# Fitting a helical minibinder to a hexapeptide-repeat protein

How can a helical protein cover a patch of nonpolar side chains while also satisfying the charges around it? That is the problem posed by this site on a transferase hexapeptide-repeat protein from *Desulfopila aestuarii*. Its strands display valines and isoleucines, while the adjoining loops carry aspartates, lysines and arginine.

Target sequence: MADVEVRGAVIGLRSVIGAGTTINDSVLMGNDYYGTENNDGKRIPPGIGRNCHIEKAIIDKNVSIGDNCYVSPEGKTDGDFSLFCIRDGVIVIPKGTIIAAGTTL

Starting minibinder, 91 residues: SSSVKVYLEALISALEMFMEEIEDSGKYRPEISAILALVRMIRKSKHAKELGPILKKIENAIKYFKKNGDIKDARDFFKEMIREAEKKLKQ

Computed backbone of the complex, before any changes:
């Protein structure tokens, strides 16, 4: 977790967080395993990439978030979205979800 | 409701991770912190009343485990809480 800023957040077991990432007022449930390189290279390992901003979020287990992502309920109302939902001003990313690098939720 | 479903699924995931980790490594403190943080978030939601009974049972089980340290009892309590949450998902 070098060069990671965390405030008001809980970081679960086997969480991987890239440098430059800020996590505020969030719960990261952690991962069942550390990310492993697989033979086909199809998926980002579980974890959060570099230079992300995450706030007011529940990130369920085994979620993969690429570099340069912005995760915040700011400016949105409660509802269902394709990769996540918002409940009571909290963004919830379901288990196993993959968020591509450079995504603003 | 879909909001209740989301919260129950998150609770089940957190409880499952606790049960898996206690069996594999015996380390469980981050999992307890995650469960309690999730309980606190849900209690601040508009669904606090509906989910109150299961949240209270979870909090009581954690309090009992912290006081007594019996890993086997904690596993049994959380298995029952998962079953209760799964039943509520089907309502």
């Amino acid at each position: 977790m070098a060069d990671v800023e965390v405030r008001g957040a809980v970081i679960g077991l086997r969480s991987v967080i890239g440098a430059g990432t800020t996590i505020n007022d969030s719960v990261l449930m952690g991962n069942d395993y550390y990310g492993t390189e697989n033979n086909d290279g199809k998926r980002i390992p579980p974890g959060i990439g570099r230079n992300c901003h995450i706030e007011k979020a529940i990130i369920d287990k085994n979620v993969s978030i690429g570099d340069n992502c912005y995760v915040s309920p700011e400016g949105k109302t409660d509802g269902d979205f394709s990769l996540f939902c918002i409940r009571d001003g909290v963004i919830v990313i379901p288990k196993g979800t993959i968020i591509a690098a450079g995504t603003t939720l | 409701s879909s909001s209740v479903k989301v919260y129950l699924e998150a609770l089940i995931s957190a409880l499952e991770m606790f049960m898996e980790e206690i069996e594999d490594s015996g380390k469980y403190r981050p999992e307890i912190s995650a469960i309690l943080a999730l309980v606190r978030m849900i209690r601040k939601s508009k669904h606090a009343k509906e989910l109150g009974p299961i949240l209270k049972k979870i909090e009581n089980a954690i309090k009992y485990f912290k006081k007594n340290g019996d890993i086997k009892d904690a596993r049994d309590f959380f298995k029952e809480m998962i079953r209760e949450a799964e039943k509520k998902l089907k309502q």

All structures and effects on binding here are a model's predictions, not measurements. Each trial makes one or more substitutions in the parent, meaning the best design up to that point.

## Helix 2 and the nonpolar patch

Is the Pro30Val variant predicted to bind the target more strongly? No, it appears comparable, and the parent stays. The binder's Pro30, in helix 2, rests against the target's Gly12 and Leu13. Valine is also small and nonpolar, but the variant cannot be placed reliably, so its contacts are uncertain.

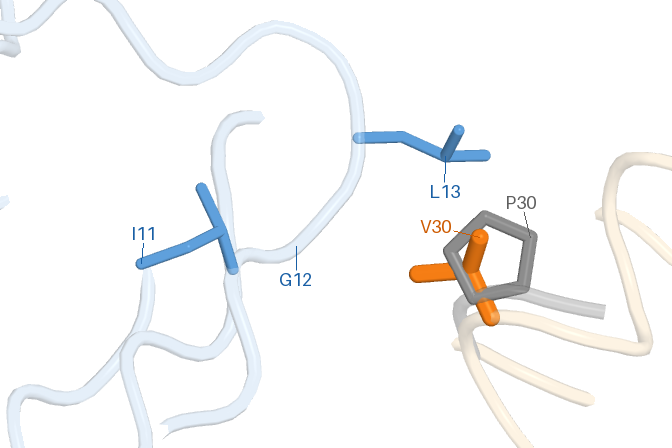
Pro30Val beside the target's Ile11, Gly12 and Leu13, with the old side chain gray, the new one orange and target residues blue. Each close-up shows one of several predicted models, with close polar atoms joined by dashes; some don't hold up in repeat predictions, and the text doesn't count them.

Does Ala34Val reduce the binder's predicted affinity? No, it raises it greatly, and the variant becomes the parent. Alanine at this helix 2 position only grazes the target's Val10 and Val27, whereas valine sits against its Val10 and Met29. The binder's Leu38 also reaches target Val27, while its Met17 leaves target Met29. The extra methyl groups probably fill a nonpolar gap.

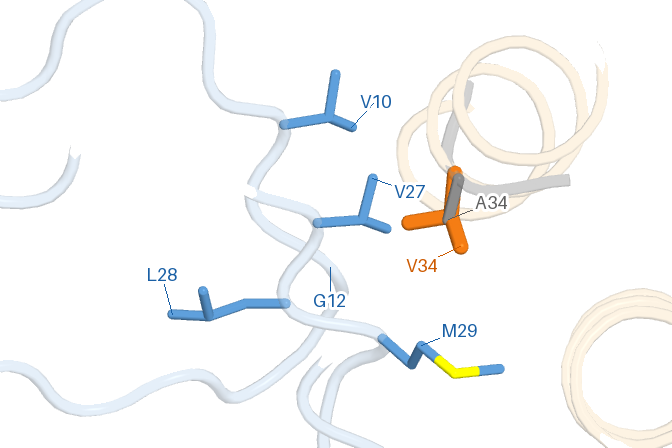
Ala34Val with the target's Val10, Gly12, Val27, Leu28 and Met29.

## Helix 1 and the loop after it

In which direction does Tyr7Asp push predicted binding? Sharply downward. The binder's Tyr7 hydrogen-bonds to the target's Asp88 and to the backbone of its Arg87. The variant has no dependable placement, but aspartate is probably too short to do the same, and it may also repel Asp88.

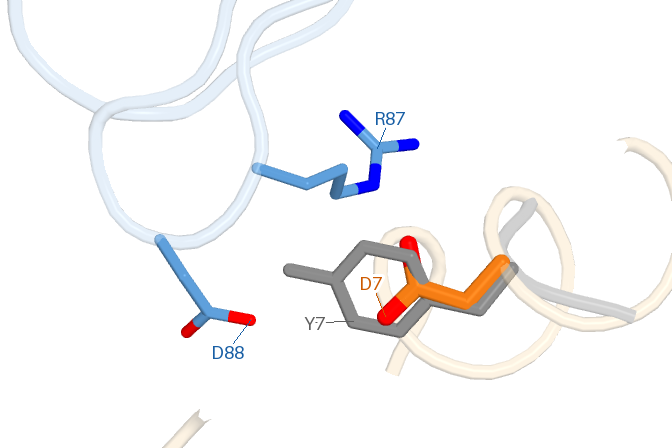
Tyr7Asp, laid onto the parent's pose, with the target's Arg87 and Asp88.

Is the Lys27Arg variant predicted to bind more strongly? No, it appears about equal, and the substitution is not kept. Either side chain in this binder loop merely brushes the target's Leu13, and the charge is unchanged. A new contact between binder Leu38 and target Met29 brings no evident benefit.

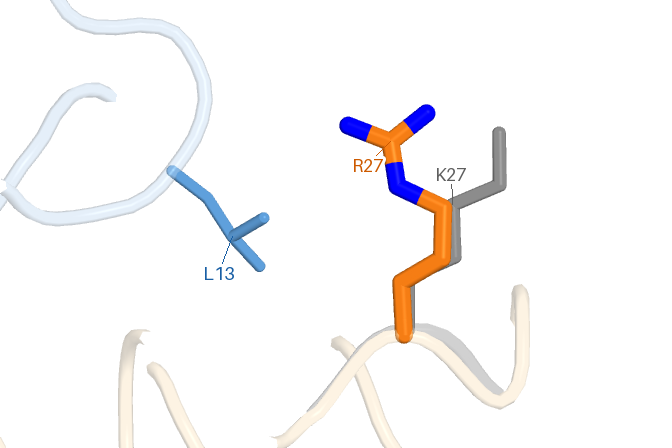
Lys27Arg near the target's Leu13.

Does Glu21Lys reduce the computed affinity? Yes, severely. The binder's Glu21, in helix 1, lies against the target's Leu13 and forms a salt bridge with its Arg14. The model cannot settle on a placement for the variant. The likely cause is that reversing the charge turns an attraction into a repulsion.

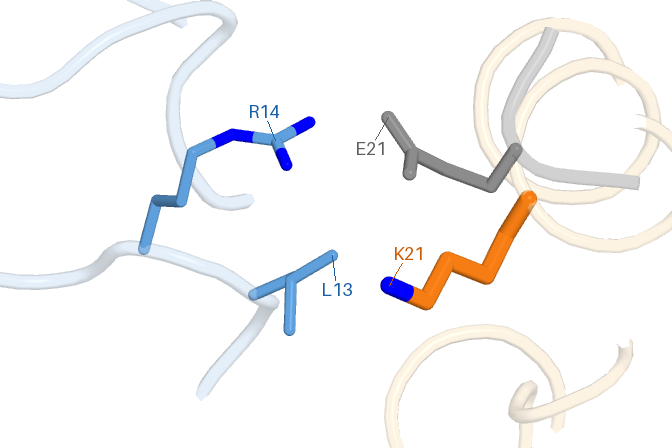
Glu21Lys with the target's Leu13 and Arg14.

Which way does Tyr7Ala push modelled binding? Far downward, and the complex is again uncertain. Alanine cannot make tyrosine's hydrogen bonds to the target's Arg87 backbone and Asp88. Since it adds no charge, the earlier aspartate result probably reflects more than repulsion: losing the ring and its hydroxyl seems enough.

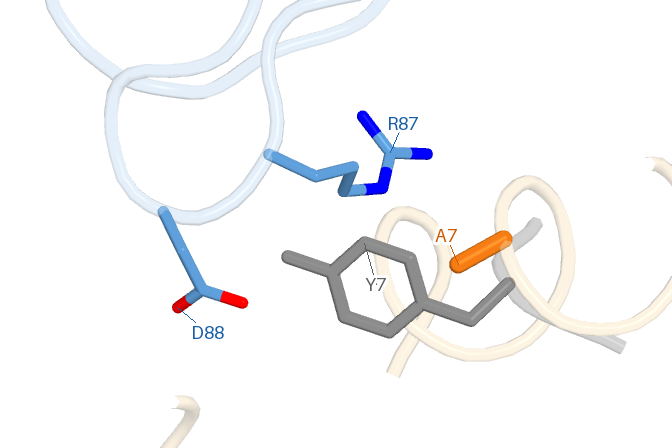
Tyr7Ala, laid onto the parent's pose, with the target's Arg87 and Asp88.

Is the Val6Pro variant predicted to bind more strongly? Yes, it appears to, and it becomes the parent. Proline touches the same target residues as valine: Cys85, Arg87 and Val92. The differences lie nearby. The binder's Ser3 trades packing against target Arg87 for a backbone hydrogen bond to it. Binder Tyr7 gives up its bond to target Asp88 and settles against Ile58 and Arg87, while binder Pro30 loses target Gly12. Proline is often tolerated near the start of a helix, and here it may seat that end more favorably.

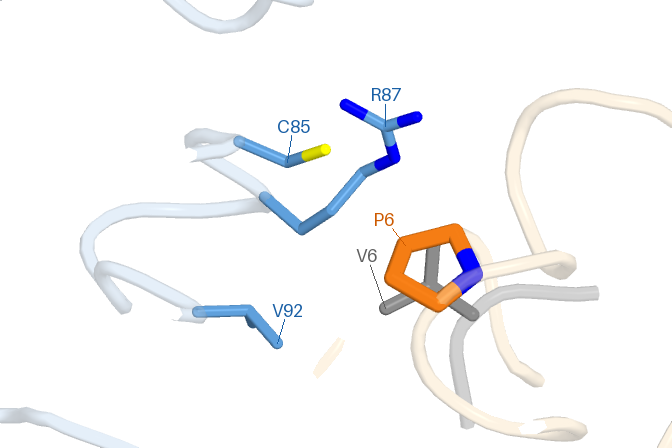
Val6Pro with the target's Cys85, Arg87 and Val92.

## Across the strands and their bordering loops

Does Ala14Leu/Ala37Tyr/Lys44Tyr reduce the predicted affinity? Yes, greatly, and the binder adopts a different pose. In the parent, Ala14 of helix 1 touches target Met29, and Ala37 of helix 2 touches target Val10. Leu14 instead meets the target's Val10 and Val27, and Tyr37 its Ile58, Arg87 and Val92. Tyr44 loses even lysine's faint contact with target Asp88. Larger side chains may not fit where the alanines sat, though no single substitution can be blamed.

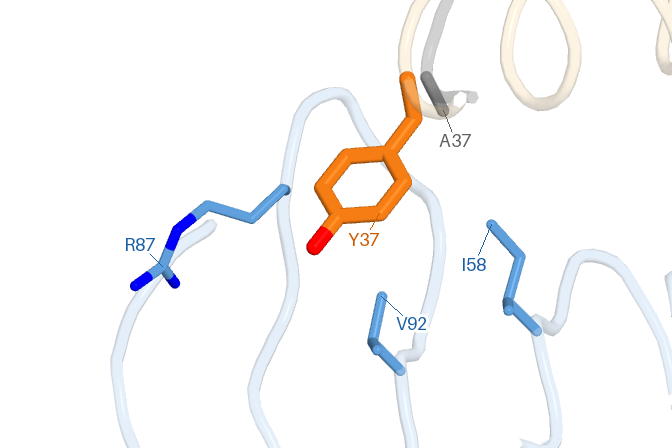
Ala37Tyr with the target's Ile58, Arg87 and Val92, the parent laid onto the new pose.

In which direction does Val34Leu push predicted binding? Nowhere much, so valine stays. Leucine covers the same target residues, Val10 and Met29, while the binder's Pro30 slips off target Leu13. Position 34 seems to benefit from an aliphatic group larger than alanine, with no further gain from leucine's length.

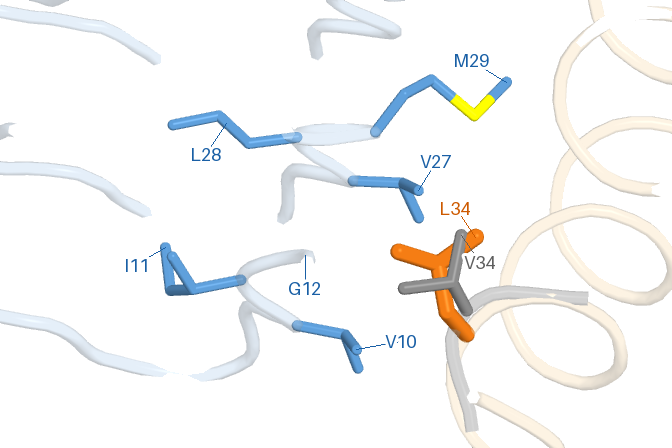
Val34Leu with the target's Val10, Ile11, Gly12, Val27, Leu28 and Met29.

Is the Glu21Arg/Pro30Lys/Lys46Tyr variant predicted to bind more strongly? No, it appears far weaker. Arg21 abandons the target's Leu13 and Arg14, pairing with its Asp25 but approaching its positive Arg7. Lys30 loses proline's contact with target Leu13. In the loop after helix 2, Tyr46 loses the salt bridge, backbone hydrogen bond and packing that lysine has with target Asp88. Binder Ser13 also lets go of target Asp60. The result agrees with Glu21Lys, although any of these substitutions could contribute.

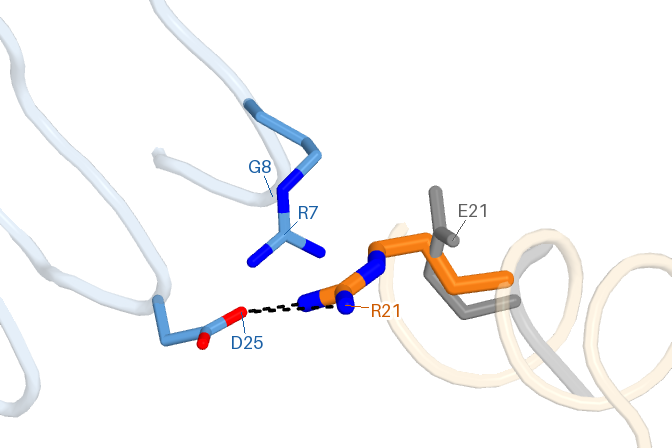
Glu21Arg with the target's Arg7, Gly8 and Asp25, the parent laid onto the new pose.

Does Ala10Pro reduce the modelled affinity? Yes, it reduces it. The binder's Ala10 only skims the target's Met29, Ile58 and Asp60, and proline makes firmer contact with Met29 and Ile58. However, binder Ser3 loses its backbone bond to target Arg87, and binder His47 its bond to target Asp78. Binder Tyr7 leaves target Ile58 and regains Asp88. Proline lacks the amide hydrogen that a helix interior needs, so distortion of helix 1 may outweigh the added packing.

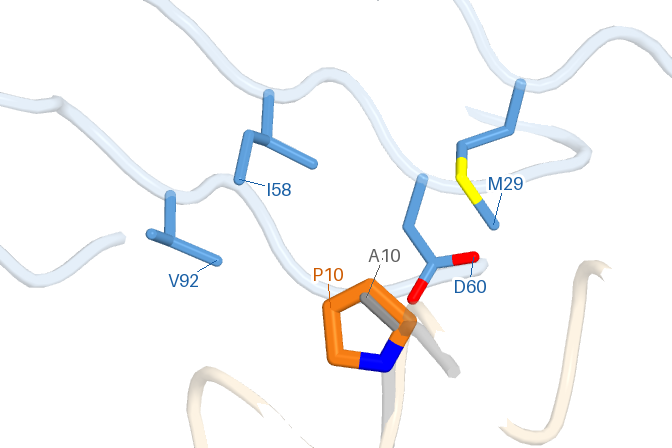
Ala10Pro with the target's Met29, Ile58, Asp60 and Val92.

Which way does Glu20Arg/Glu31Asp/Leu38Tyr push computed binding? Steeply downward, with no trustworthy placement. In the parent, Glu20 sits near the like-charged target Asp32, Glu31 leans on target Leu13, and Leu38 lies against target Met29 and Ile58. Arginine might be expected to relieve the repulsion, but aspartate has less reach and tyrosine may crowd leucine's space. These effects cannot be separated.

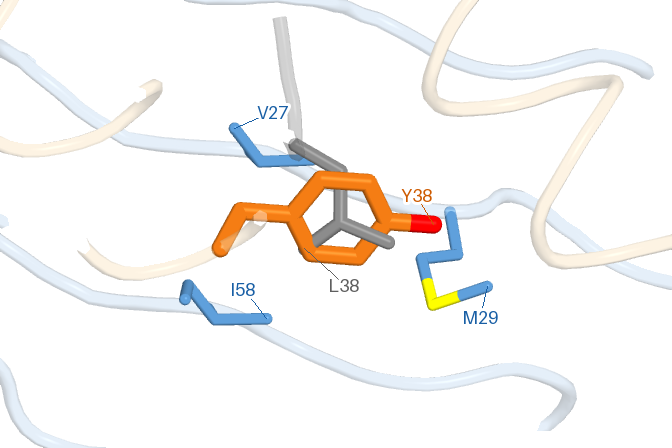
Leu38Tyr with the target's Val27, Met29 and Ile58.

## The Asp88 loop and the face of helix 1

Is the Ser3Tyr/Pro30Val/Ser45Ala variant predicted to bind more strongly? Yes, it appears to, and all three substitutions enter the parent. Tyr3 keeps serine's backbone bond to target Arg87. It also lies against the target's Arg87 and Asp88 and hydrogen-bonds to Asp78 and to both the side chain and backbone of Asp88. Val30 touches target Gly12 as well as Leu13, and Ala45 nestles against Asp88, which serine only grazes. The binder's His47 shifts its hydrogen bonding from target Asp78 to Asp88, while its Ala14 and Leu38 lose target Met29.

Tyrosine suits this edge chemically, offering a flat ring to arginine and a hydroxyl to carboxylates. Still, the credit belongs to the set, since only Pro30Val has been tried alone, with no clear effect on an earlier parent.

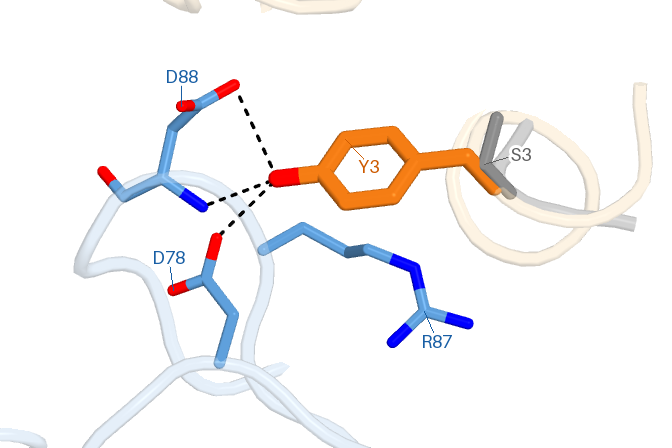
Ser3Tyr with the target's Asp78, Arg87 and Asp88.

Does Ala45Leu reduce the predicted affinity? Yes, greatly. Alanine in this binder loop fits against the target's Asp88, but leucine finds no lasting partner and the binder's pose changes. A bulky nonpolar group probably cannot be accommodated beside that carboxylate.

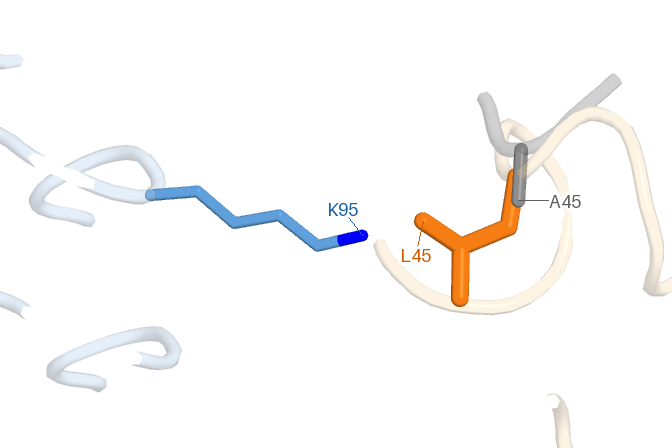
Ala45Leu with the target's Lys95, the parent laid onto the new pose.

In which direction does Ala10Pro push predicted binding in the current parent? Downward, this time by a large margin. Alanine again just skims the target's Met29, Ile58 and Asp60, while proline now rests on Ile58 alone. These contacts do not explain the size of the loss, but strain in helix 1 would fit both trials.

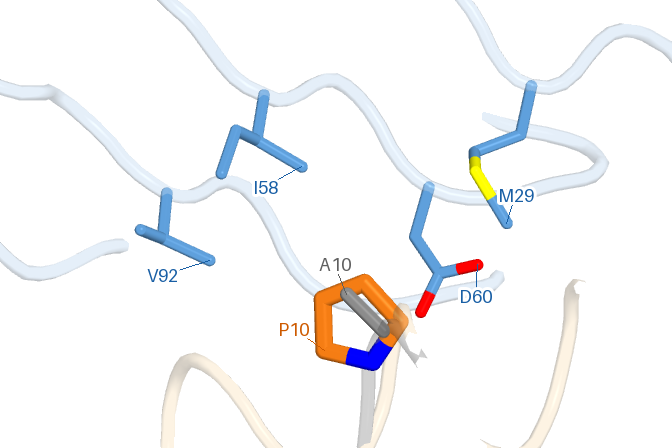
Ala10Pro in the current parent, with the target's Met29, Ile58, Asp60 and Val92.

Is the Met17Thr/Val34Gln/Ala48Ser variant predicted to bind more strongly? No, it appears much weaker. Met17, in helix 1, lies along the target's Asn31 and Lys61, whereas threonine offers only a hydrogen bond to Lys61. Gln34 still meets target Val10 and Met29, but brings a polar amide to a nonpolar patch. Ser48 loses alanine's slight contact with target Asp88. Binder Tyr7 trades target Ile58 for a bond to Asp88, and binder Lys46 loses its backbone bond to that aspartate. Poorer nonpolar packing is a plausible cause, though no substitution is isolated.

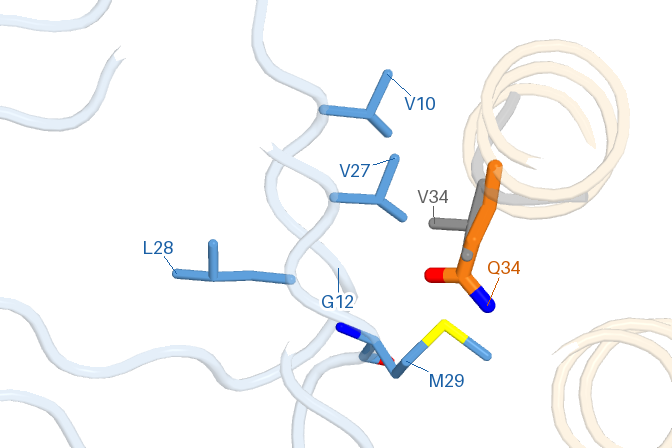
Val34Gln with the target's Val10, Gly12, Val27, Leu28 and Met29.

Does Tyr7Leu/Met17Asp/Leu89Lys reduce the computed affinity? Yes, heavily. Leu7 loses tyrosine's packing against the target's Ile58 and Arg87 and its bond to the Arg87 backbone, and only brushes Val92. The binder's Pro6 loses target Val92. Asp17 keeps none of methionine's contacts, and position 89, in helix 4, has no persistent target contact either way. The result fits the earlier losses at position 7, but the other substitutions may share the blame.

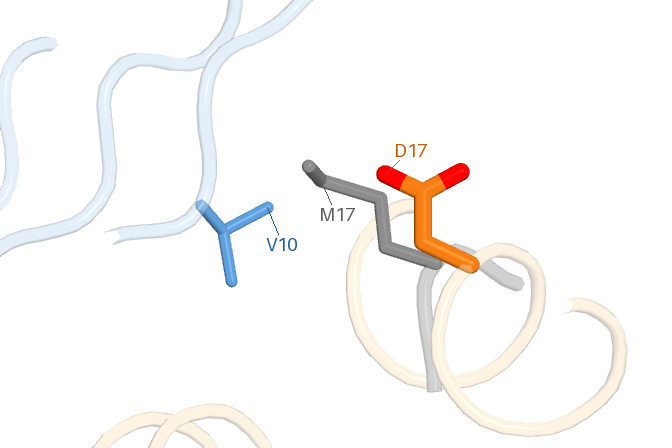
Met17Asp with the target's Val10, the parent laid onto the new pose.

## The interface as a whole

The best design carries Ser3Tyr/Val6Pro/Pro30Val/Ala34Val/Ser45Ala. It is predicted to bind far better than the starting design, and its interface is modelled with confidence.

Final sequence: SSYVKPYLEALISALEMFMEEIEDSGKYRVEISVILALVRMIRKAKHAKELGPILKKIENAIKYFKKNGDIKDARDFFKEMIREAEKKLKQ

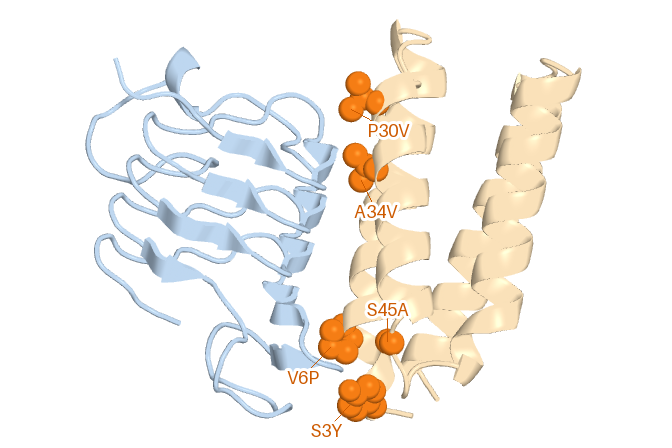
The final complex, with the target pale blue, the binder pale orange and side chains that differ from the start shown as orange spheres.

The predictions favor a nonpolar center with polar anchors on either side. In the center, binder position 34 wants valine or leucine against the target's Val10 and Met29, with Leu38 and Met41 covering target Ile58 nearby. At one edge, binder Glu21 supplies a negative partner for target Arg14. At the other, binder Tyr7 provides a ring and a hydroxyl for the target's Ile58 and Arg87 backbone, and proline is preferred to valine at position 6. A small residue at 45 lets the binder's loop close around target Asp88. Tyr3 and a long, nonpolar residue at 17 also look useful, though their support comes only from combined substitutions.

The predictions disfavor replacing binder Tyr7, a positive charge at 21, proline at 10 and leucine at 45. Less certainly, they argue against added bulk at 14, 37 and 38 and a polar side chain at 34.